# A nanobody against sesame O-methyltransferase 3

The target, O-methyltransferase 3 from Sesamum (possibly one domain of it): MEMIKQEPSSELLEAEAHIWNQVFSYINSMSLKCVTELGIPEIIGKHGRPMTLTELVDALPGLDRAKADHVRRLMRTVVHSGFFVLEKIDSSDEQGYSITPASRLLIGDHPMSMKAFVLSQLDPILTEPWQHLSR

The starting nanobody: QVQLVESGGGLVQAGGTLKLSCAASGSISDLNRIAWYRQAPGKQRELVASINFIDSEYYADSVKGRFTISKDNAENTLYLRMNSLKPEDTAVYYCKAVRARGTPIPDYWGQGTQVTVSS

In silico complex, binder last:
């Protein structure tokens, strides 16, 4: 008597990885759109030192401390994709976010700013028809 | 390998002015930020002022309006102009460099320069 065991082939694992990469690309793109719309690159860049999560939440209009976890998860995504870094502020263990050259380009007063490009290319008007196409 | 050398400290009477310098062994234009910290006897090291790579400045509340941070990228030097000094500003002042992202580089501290403000 022999048990049938399904082992993923190399092709199946690569196919699954391809699907995951597309899903992550969408999540990364939407997270980039969100931080850009909220003005987070401007807020963090003007702070002059690493900005704590609490300071960032307090600086965001229309968001309260109850939504801090949502901002933390958003920032984790854009730190992972290289737009911000999380680093120590002083000799304590307190950490804050700093901009990178990539998120510097999302600040609207830079001569080479890509803020308008990101907002226009990821606008729901350009993506919403695709969602309606599927039922 | 990054070396930071502070200078310009000394003894000054209350109300006086000092200008601290921090010379870096490499280009400071590549740094994410560079900052001044101080440590008074028996206290923790605290951030005094910082300037990031887009030239945004931060000042601790205790020094705001009295201290000015600046940098000279051509000379690879960070400055702290300290006006209206108080005895509470007495501390060893340290320069700290934070490298740009892309390489895992530890933060570097200078050796420090003593500032003593007498009443």
């Amino acid at each position: 008597m022999e048990m049938i065991k399904q082992e993923p082939s190399s092709e199946l694992l690569e196919a699954e990885a391809h699907i995951w990469n597309q899903v992550f690309s969408y999540i990364n793109s939407m997270s980039l759109k969100c931080v850009t719309e909220l003005g987070i690159p401007e807020i963090i860049g003007k702070h002059g030192r690493p900005m704590t999560l609490t300071e960032l939440v307090d600086a965001l209009p229309g968001l309260d401390r109850a939504k801090a976890d949502h901002v933390r998860r958003l920032m984790r995504t854009v730190v992972h994709s290289g737009f911000f870094v999380l680093e120590k502020i002083d000799s304590s263990d307190e950490q804050g976010y700093s901009i990178t050259p990539a998120s510097r380009l999302l600040i609207g007063d830079h001569p080479m700013s890509m803020k308008a490009f990101v907002l226009s290319q990821l606008d729901p008007i350009l993506t919403e028809p695709w969602q309606h196409l599927s039922r | 390998q990054v070396q930071l050398v502070e200078s310009g400290g000394g003894l000054v009477q209350a109300g006086g002015t000092l200008k601290l310098s921090c010379a870096a062994s490499g280009s400071i234009s590549d740094l994410n930020r560079i900052a001044w910290y101080r440590q008074a006897p028996g206290k923790q090291r605290e951030l005094v002022a910082s300037i990031n790579f887009i030239d945004s400045e931060y000042y601790a509340d205790s020094v705001k309006g009295r201290f000015t941070i600046s940098k000279d990228n051509a000379e690879n030097t960070l400055y702290l102009r300290m006006n209206s000094l108080k005895p509470e500003d007495t501390a060893v002042y340290y320069c700290k460099a934070v490298r740009a992202r892309g390489t895992p580089i530890p933060d570097y501290w200078g050796q420090g320069t003593q500032v003593t403000v007498s009443s």

The site joins target helix residues I44 to H47, P101 and R104 with strand residues V85, E87, S98 and I99, and loop residues including G48 to P50, D90, T100 and I107. Numbering runs sequentially along each chain, not by an antibody scheme.

All structures and binding changes here are computed, with none confirmed by measurement. Each mutant is compared with its parent, the best design so far, and mutated positions are always the binder's.

## 1. Positions 33 and 54

Do R to G at position 33 and I to M at position 54 hurt binding? R33, in CDR1, forms a salt bridge with target E87, hydrogen-bonds to the K88 backbone and rests on P50. I54, in CDR2, contacts target G45, I99 and R104.

Prediction: Yes, binding suffers badly, and the parent stays. No reliable pose emerges. Glycine cannot form the salt bridge, though methionine may share the blame.

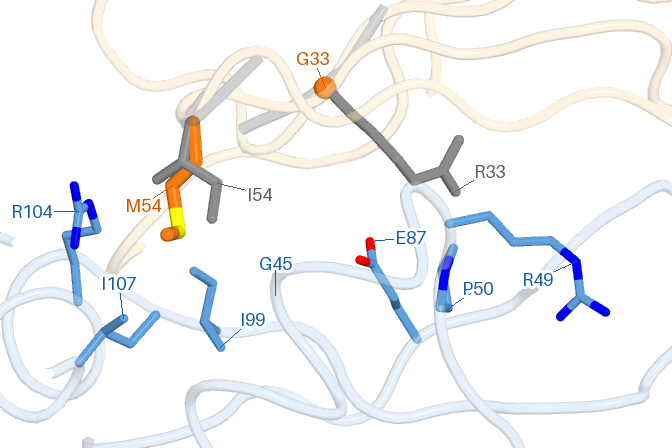
I to M at position 54 and R to G at position 33, overlaid on the parent's pose, with old side chains gray, new ones orange and target residues, including E87 and I99, blue. In every panel, a dashed line is a polar contact in that particular model; the text follows the consensus of the predictions, so the two can differ.

## 2. Positions 32, 33, 50 and 56

What do N to V at position 32, R to I at position 33, S to D at position 50 and S to M at position 56 do to binding? N32, S50 and S56 hydrogen-bond to the target backbone at I99, G48 and G45, respectively. R33 pairs with target E87.

Prediction: They impair it severely, leaving the binder's placement uncertain. Three polar side chains turn hydrophobic, which probably strips away several polar links at once.

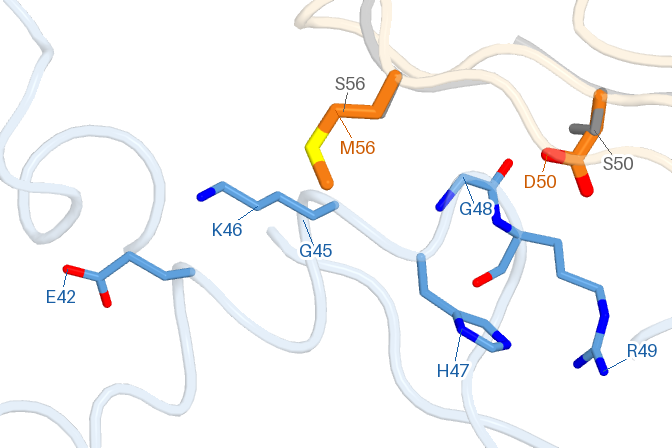
S to M at position 56 and S to D at position 50, overlaid on the parent's pose near target G45 and G48.

## 3. Positions 50 and 58

Do S to R at position 50 and Y to N at position 58 undermine the parent's binding? In CDR2, S50 bonds to the target G48 backbone, and Y58 lies against G48 and R49.

Prediction: Yes, heavily. The model finds no convincing complex. Arginine may crowd and repel target R49, while asparagine lacks the ring's broad surface.

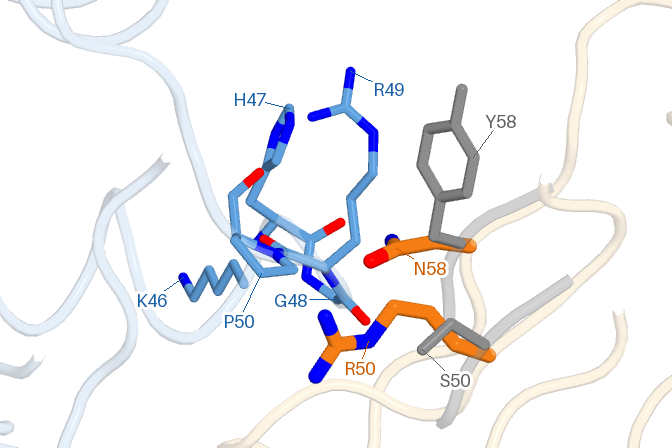
S to R at position 50 and Y to N at position 58, overlaid on the parent's pose beside target G48 and R49.

## 4. Positions 56 and 101

Should I expect S to G at position 56 and R to E at position 101 to change binding? S56 bonds to the target G45 backbone and contacts K46. R101, in CDR3, leans on target V85 and T100.

Prediction: Yes, for the better, and this mutant becomes the parent. Both new residues only graze the target. Binder Y37 switches its hydrogen bond from the target I89 backbone to D90, binder Y58 gains target H47, and binder R45 loses its bond to target S91. The binder may settle differently, but the contacts single out neither mutation.

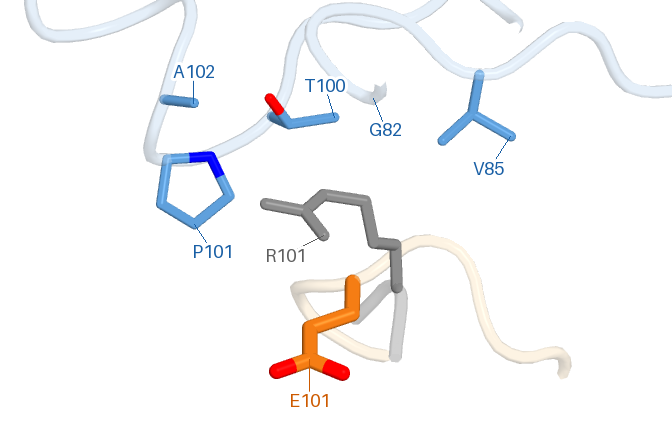
R to E at position 101, near target V85, T100 and P101.

## 5. Positions 52, 53, 54 and 98

Would N to Y at position 52, F to Y at position 53, I to L at position 54 and V to I at position 98 be a gain or a loss? N52 bonds to the target G45 backbone, F53 covers target I99, T100, P101 and R104, and I54 sits alongside. V98 brushes target E87.

Prediction: A large loss, without a dependable pose. Three neighboring CDR2 contacts change shape together, plausibly spoiling a close fit.

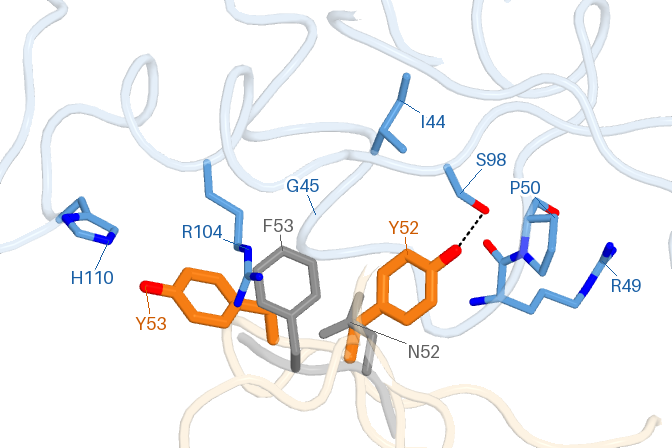
N to Y at position 52 and F to Y at position 53, near target G45 and R104.

## 6. Positions 32, 52, 56 and 98

Do N to F at position 32, N to Y at position 52, G to A at position 56 and V to L at position 98 hurt binding? The asparagines bond to the target backbone at I99 and G45. G56 skims target G45, K46 and G48, and V98 skims E87.

Prediction: Yes, greatly, and no clear docking remains. Bulky rings are probably poor substitutes for small amides that reach the target's backbone.

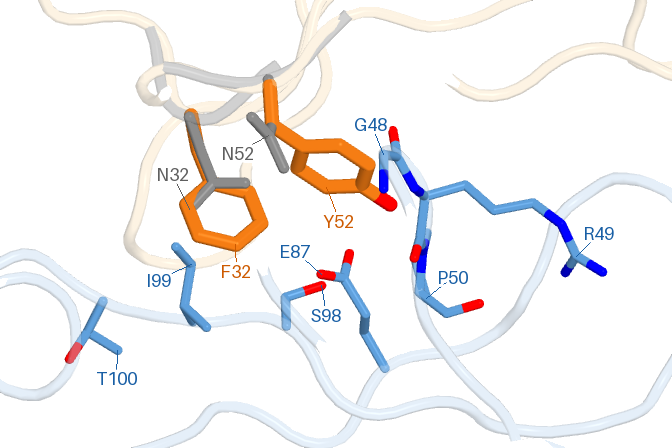
N to Y at position 52 and N to F at position 32, overlaid on the parent's pose near target G48 and I99.

## 7. Positions 57, 100, 101 and 103

What do E to T at position 57, A to L at position 100, E to I at position 101 and T to G at position 103 do to binding? E57 grazes target K46 to G48, A100 grazes target P101, and E101 grazes target V85. T103 has no lasting contact.

Prediction: Essentially nothing, so the parent stays. Binder L100 now rests on target P101, T57 remains marginal, and binder I101 and G103 make no stable contact. These positions seem tolerant.

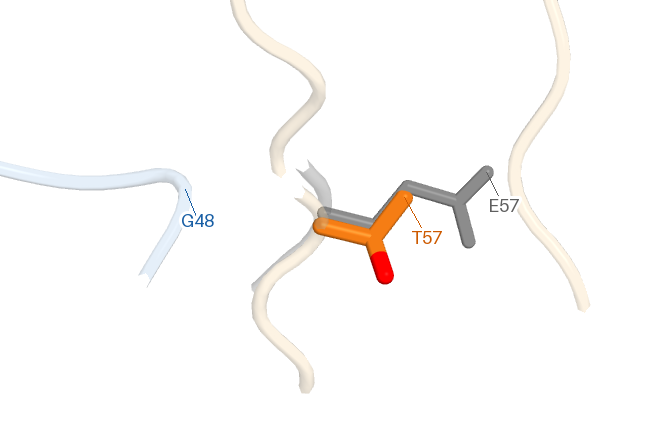
E to T at position 57, beside target G48.

## 8. Positions 50, 53, 56 and 58

Do S to N at position 50, F to Y at position 53, G to A at position 56 and Y to F at position 58 undermine binding? S50 bonds to target G48, F53 covers target I99 to P101 and R104, and G56 brushes target G45. Y58 lies along target H47 to R49 and hydrogen-bonds to R49.

Prediction: Yes, severely, with no trustworthy pose. Modest changes may add up, since position 58 loses its hydroxyl while the other three grow.

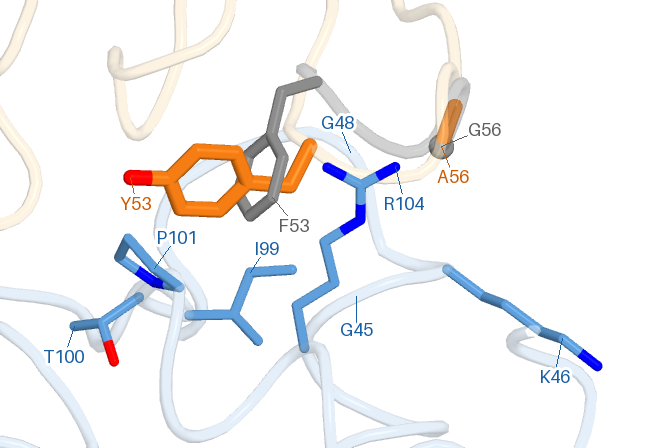
F to Y at position 53 and G to A at position 56, near target G45, I99 and R104.

## 9. Positions 52 and 57

Should I expect N to L at position 52 and E to L at position 57 to leave binding intact? N52 bonds to the target G45 backbone, while E57 only skirts target K46 to G48.

Prediction: No, it becomes far worse, and the pose is unresolved. Leucine is near asparagine in size, but its side chain cannot hydrogen-bond, making position 52 the likelier cause.

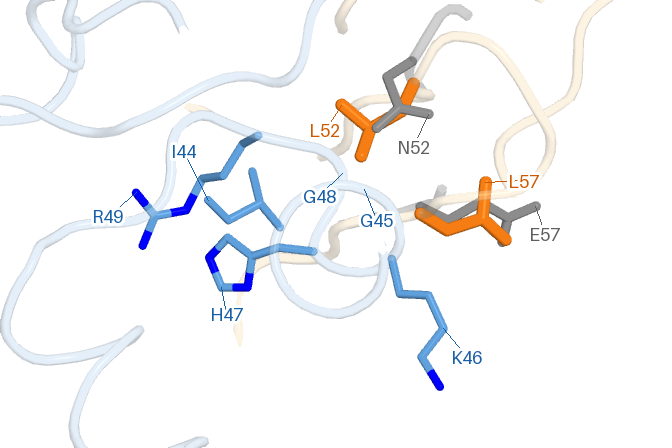
N to L at position 52 and E to L at position 57, overlaid on the parent's pose along target G45 to G48.

## 10. Positions 54, 56, 57 and 58

Would I to H at position 54, G to S at position 56, E to N at position 57 and Y to S at position 58 be a gain or a loss? I54 contacts target G45, I99 and R104, and Y58 contacts target H47 to R49. G56 and E57 lightly touch target K46 and G48.

Prediction: A heavy loss, with no credible placement. Replacing both packing residues with more polar ones probably costs the most.

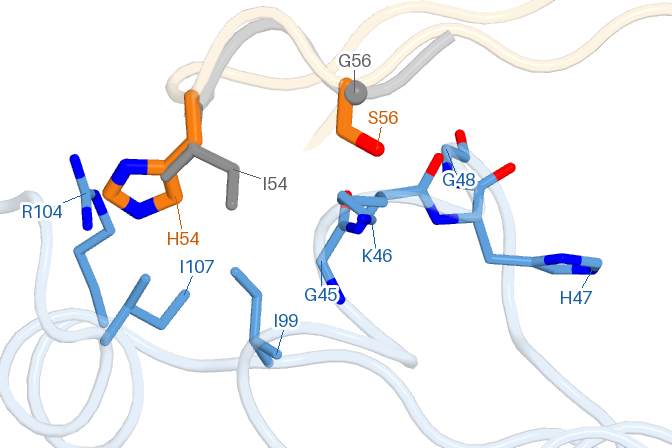
I to H at position 54 and G to S at position 56, overlaid on the parent's pose near target G45 and R104.

## 11. Position 54

Does I to V at position 54 hurt binding? I54 sits against target G45, I99 and R104.

Prediction: No, it helps, and this mutant becomes the parent. V54 keeps target G45 and R104 and trades I99 for I107. Valine is also branched and hydrophobic but one carbon smaller, so it may nestle more easily against the helices.

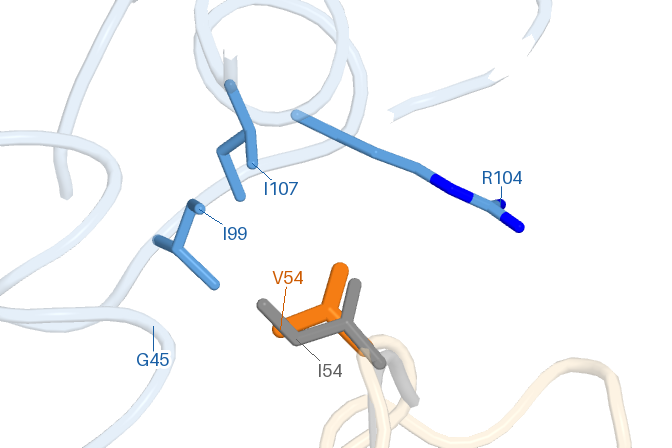
I to V at position 54, among target G45, I99, R104 and I107.

## 12. Positions 33 and 58

What do R to Q at position 33 and Y to E at position 58 do to binding? R33 contacts target P50 and pairs with E87. Y58 covers target H47 to R49.

Prediction: They impair it sharply, and the model cannot place the binder reliably. Glutamine has no charge for the salt bridge, and glutamate, though opposite in charge to target R49, probably cannot replace a ring.

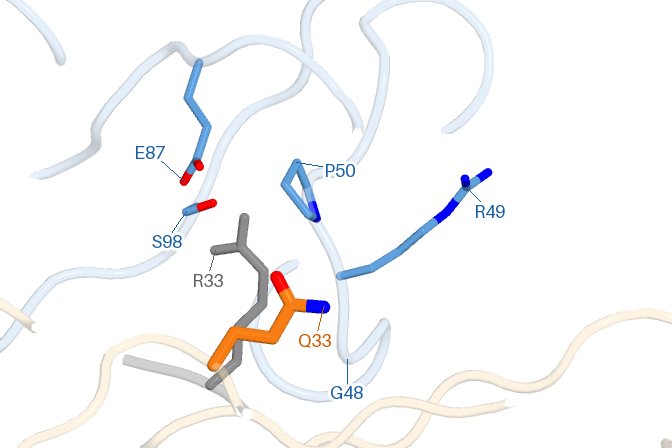
R to Q at position 33, overlaid on the parent's pose near target P50 and E87.

## 13. Positions 50 and 53

Do S to A at position 50 and F to Y at position 53 undermine binding? S50 bonds to the target G48 backbone, and F53 rests on target I99 to P101 and R104.

Prediction: Yes, drastically, leaving no firm pose. One hydroxyl disappears from a hydrogen bond and another appears in a packed patch. Either could be responsible.

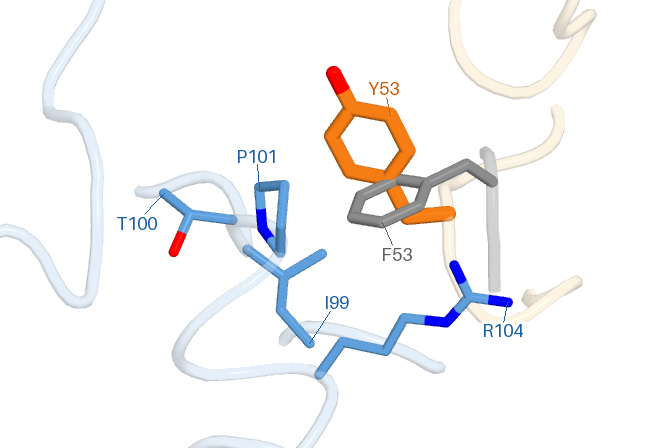
F to Y at position 53, overlaid on the parent's pose at target I99, T100, P101 and R104.

## 14. Positions 53, 56, 58 and 101

Should I expect F to K at position 53, G to E at position 56, Y to F at position 58 and E to V at position 101 to change binding? F53 and Y58 lie against target I99 and R49, respectively, and their neighbors. G56 brushes target K46, and E101 brushes target V85.

Prediction: Yes, much for the worse, with the docking in doubt. Lysine brings positive charge toward target R104, one plausible cause among four.

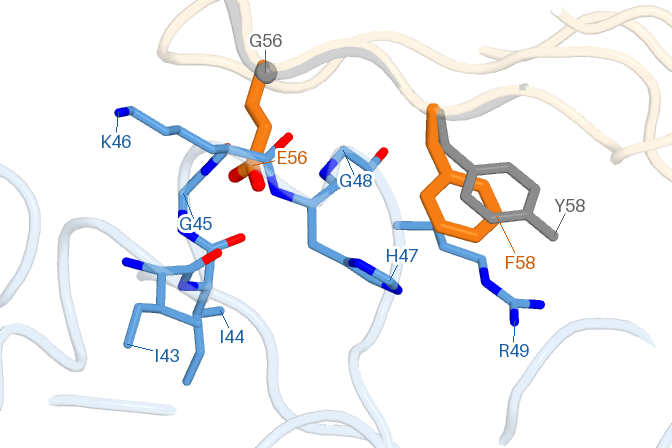
Y to F at position 58 and G to E at position 56, overlaid on the parent's pose along target G45 to R49.

## 15. Positions 50 and 102

Would S to D at position 50 and G to S at position 102 be a gain or a loss? S50 bonds to the target G48 backbone, and G102 grazes target E87.

Prediction: A large loss. D50 presses against target G48 and R49 without the hydrogen bond, and S102 makes no lasting contact. Charged aspartate cannot donate to a backbone carbonyl as serine can, which may explain the drop.

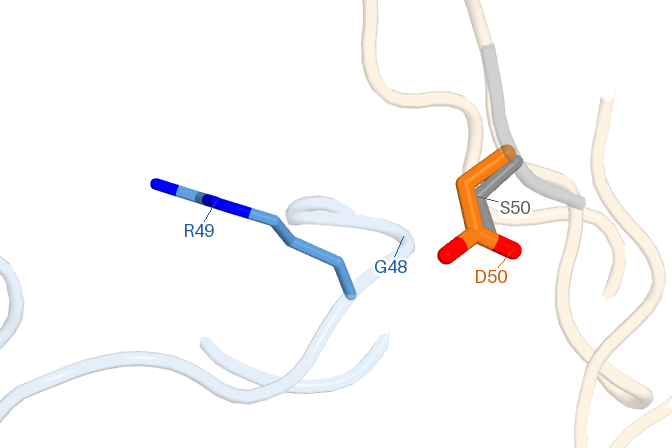
S to D at position 50, beside target G48 and R49.

## 16. Positions 54 and 58

Do V to L at position 54 and Y to N at position 58 hurt binding? V54 contacts target G45, R104 and I107, and Y58 covers target H47 to R49.

Prediction: Yes, badly, and no dependable complex forms. Leucine may overfill valine's spot, while asparagine gives up the ring's packing.

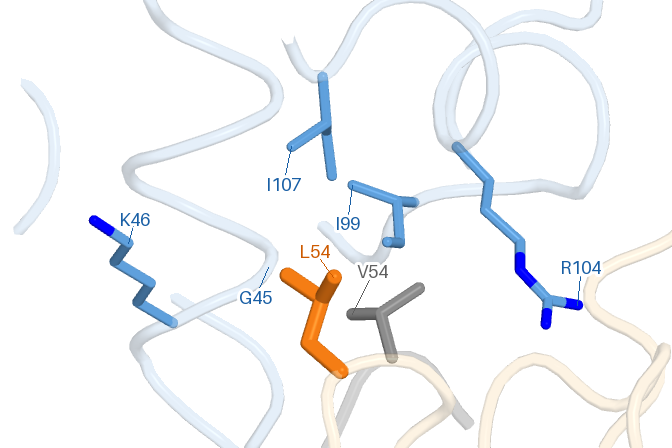
V to L at position 54, near target G45, R104 and I107.

## 17. Positions 57, 99, 101 and 105

What do E to T at position 57, R to K at position 99, E to Y at position 101 and I to L at position 105 do to binding? E57 skims target K46 to G48, and E101 skims target V85. Binder R99 and I105 have no stable contact.

Prediction: They improve it, and this mutant becomes the parent. Binder Y101 and A100 settle on target P101, binder L105 meets target V85, and binder K96 forms a salt bridge with target D90. T57 stays peripheral and K99 unengaged. Broader CDR3 contact probably helps, though no mutation is isolated.

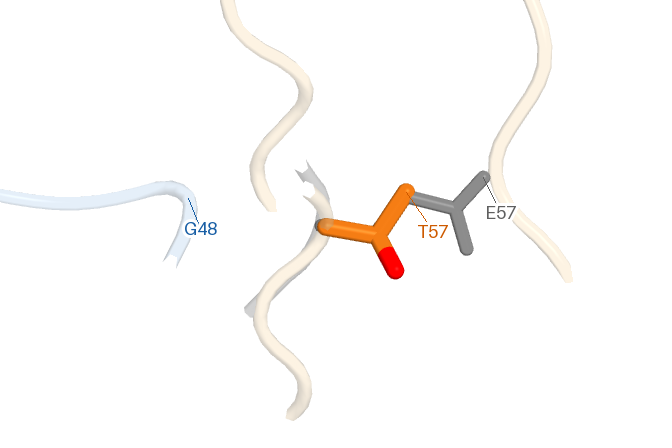
E to T at position 57, next to target G48.

## 18. Positions 29 and 53

Do S to D at position 29 and F to L at position 53 undermine binding? S29, in CDR1, grazes target R104. F53 covers target I99, T100, P101 and R104.

Prediction: No, the mutant keeps pace, and the parent stays. L53 keeps all but target P101, D29 has no steady partner, and binder Y58 loses target H47. Leucine seems to supply enough hydrophobic surface without a ring.

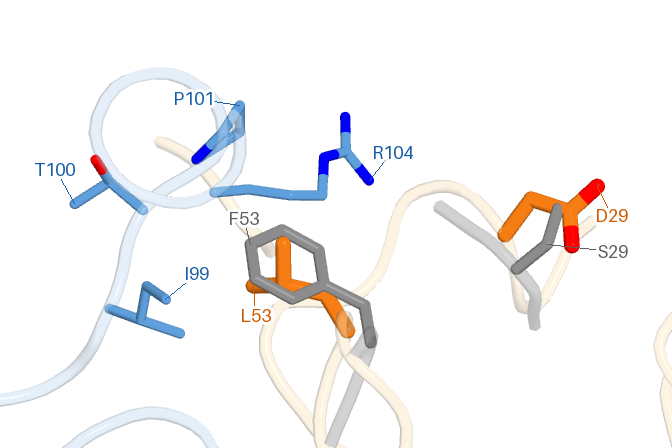
F to L at position 53 and S to D at position 29, near target I99 and R104.

## What this target wants

The best design is mutant 17: QVQLVESGGGLVQAGGTLKLSCAASGSISDLNRIAWYRQAPGKQRELVASINFVDGTYYADSVKGRFTISKDNAENTLYLRMNSLKPEDTAVYYCKAVKAYGTPLPDYWGQGTQVTVSS

It carries V54, G56, T57, K99, Y101 and L105. It is predicted to bind far better than the starting nanobody, with a confidently modelled interface.

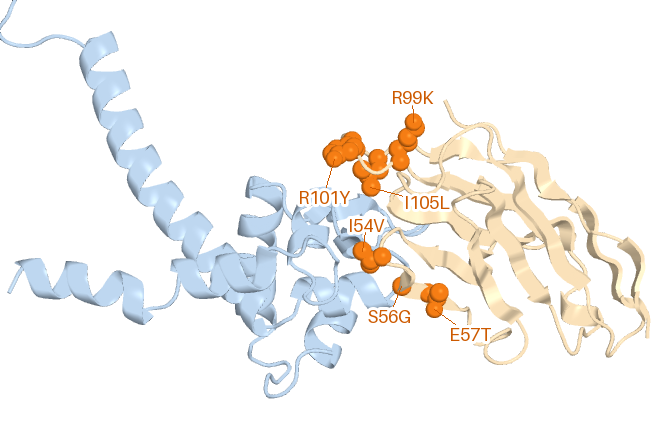
The whole final complex, target pale blue and binder pale orange, with side chains that differ from the start as orange spheres.

The predictions favor keeping binder N32, S50 and N52, small polar residues that bond to the target backbone at I99, G48 and G45. They also favor binder R33 opposite target E87 and binder Y58 along target H47 to R49. Every mutant altering one of these fares far worse, although always alongside other mutations.

On the target patch around I99 and R104, the models favor hydrophobic side chains: F or L at binder position 53 and compact V at position 54, the only mutation tested alone. The best design also covers target P101 and V85 with binder A100, Y101 and L105, and engages target D90 through binder Y37 and K96.

The predictions argue against adding bulk or removing hydrogen-bonding groups at binder positions 32, 50 and 52, losing the charge at 33, adding polar groups at 53 and 54, or replacing the tyrosine at 58. Binder position 57 and the CDR3 residues around position 101 appear to leave more room for change.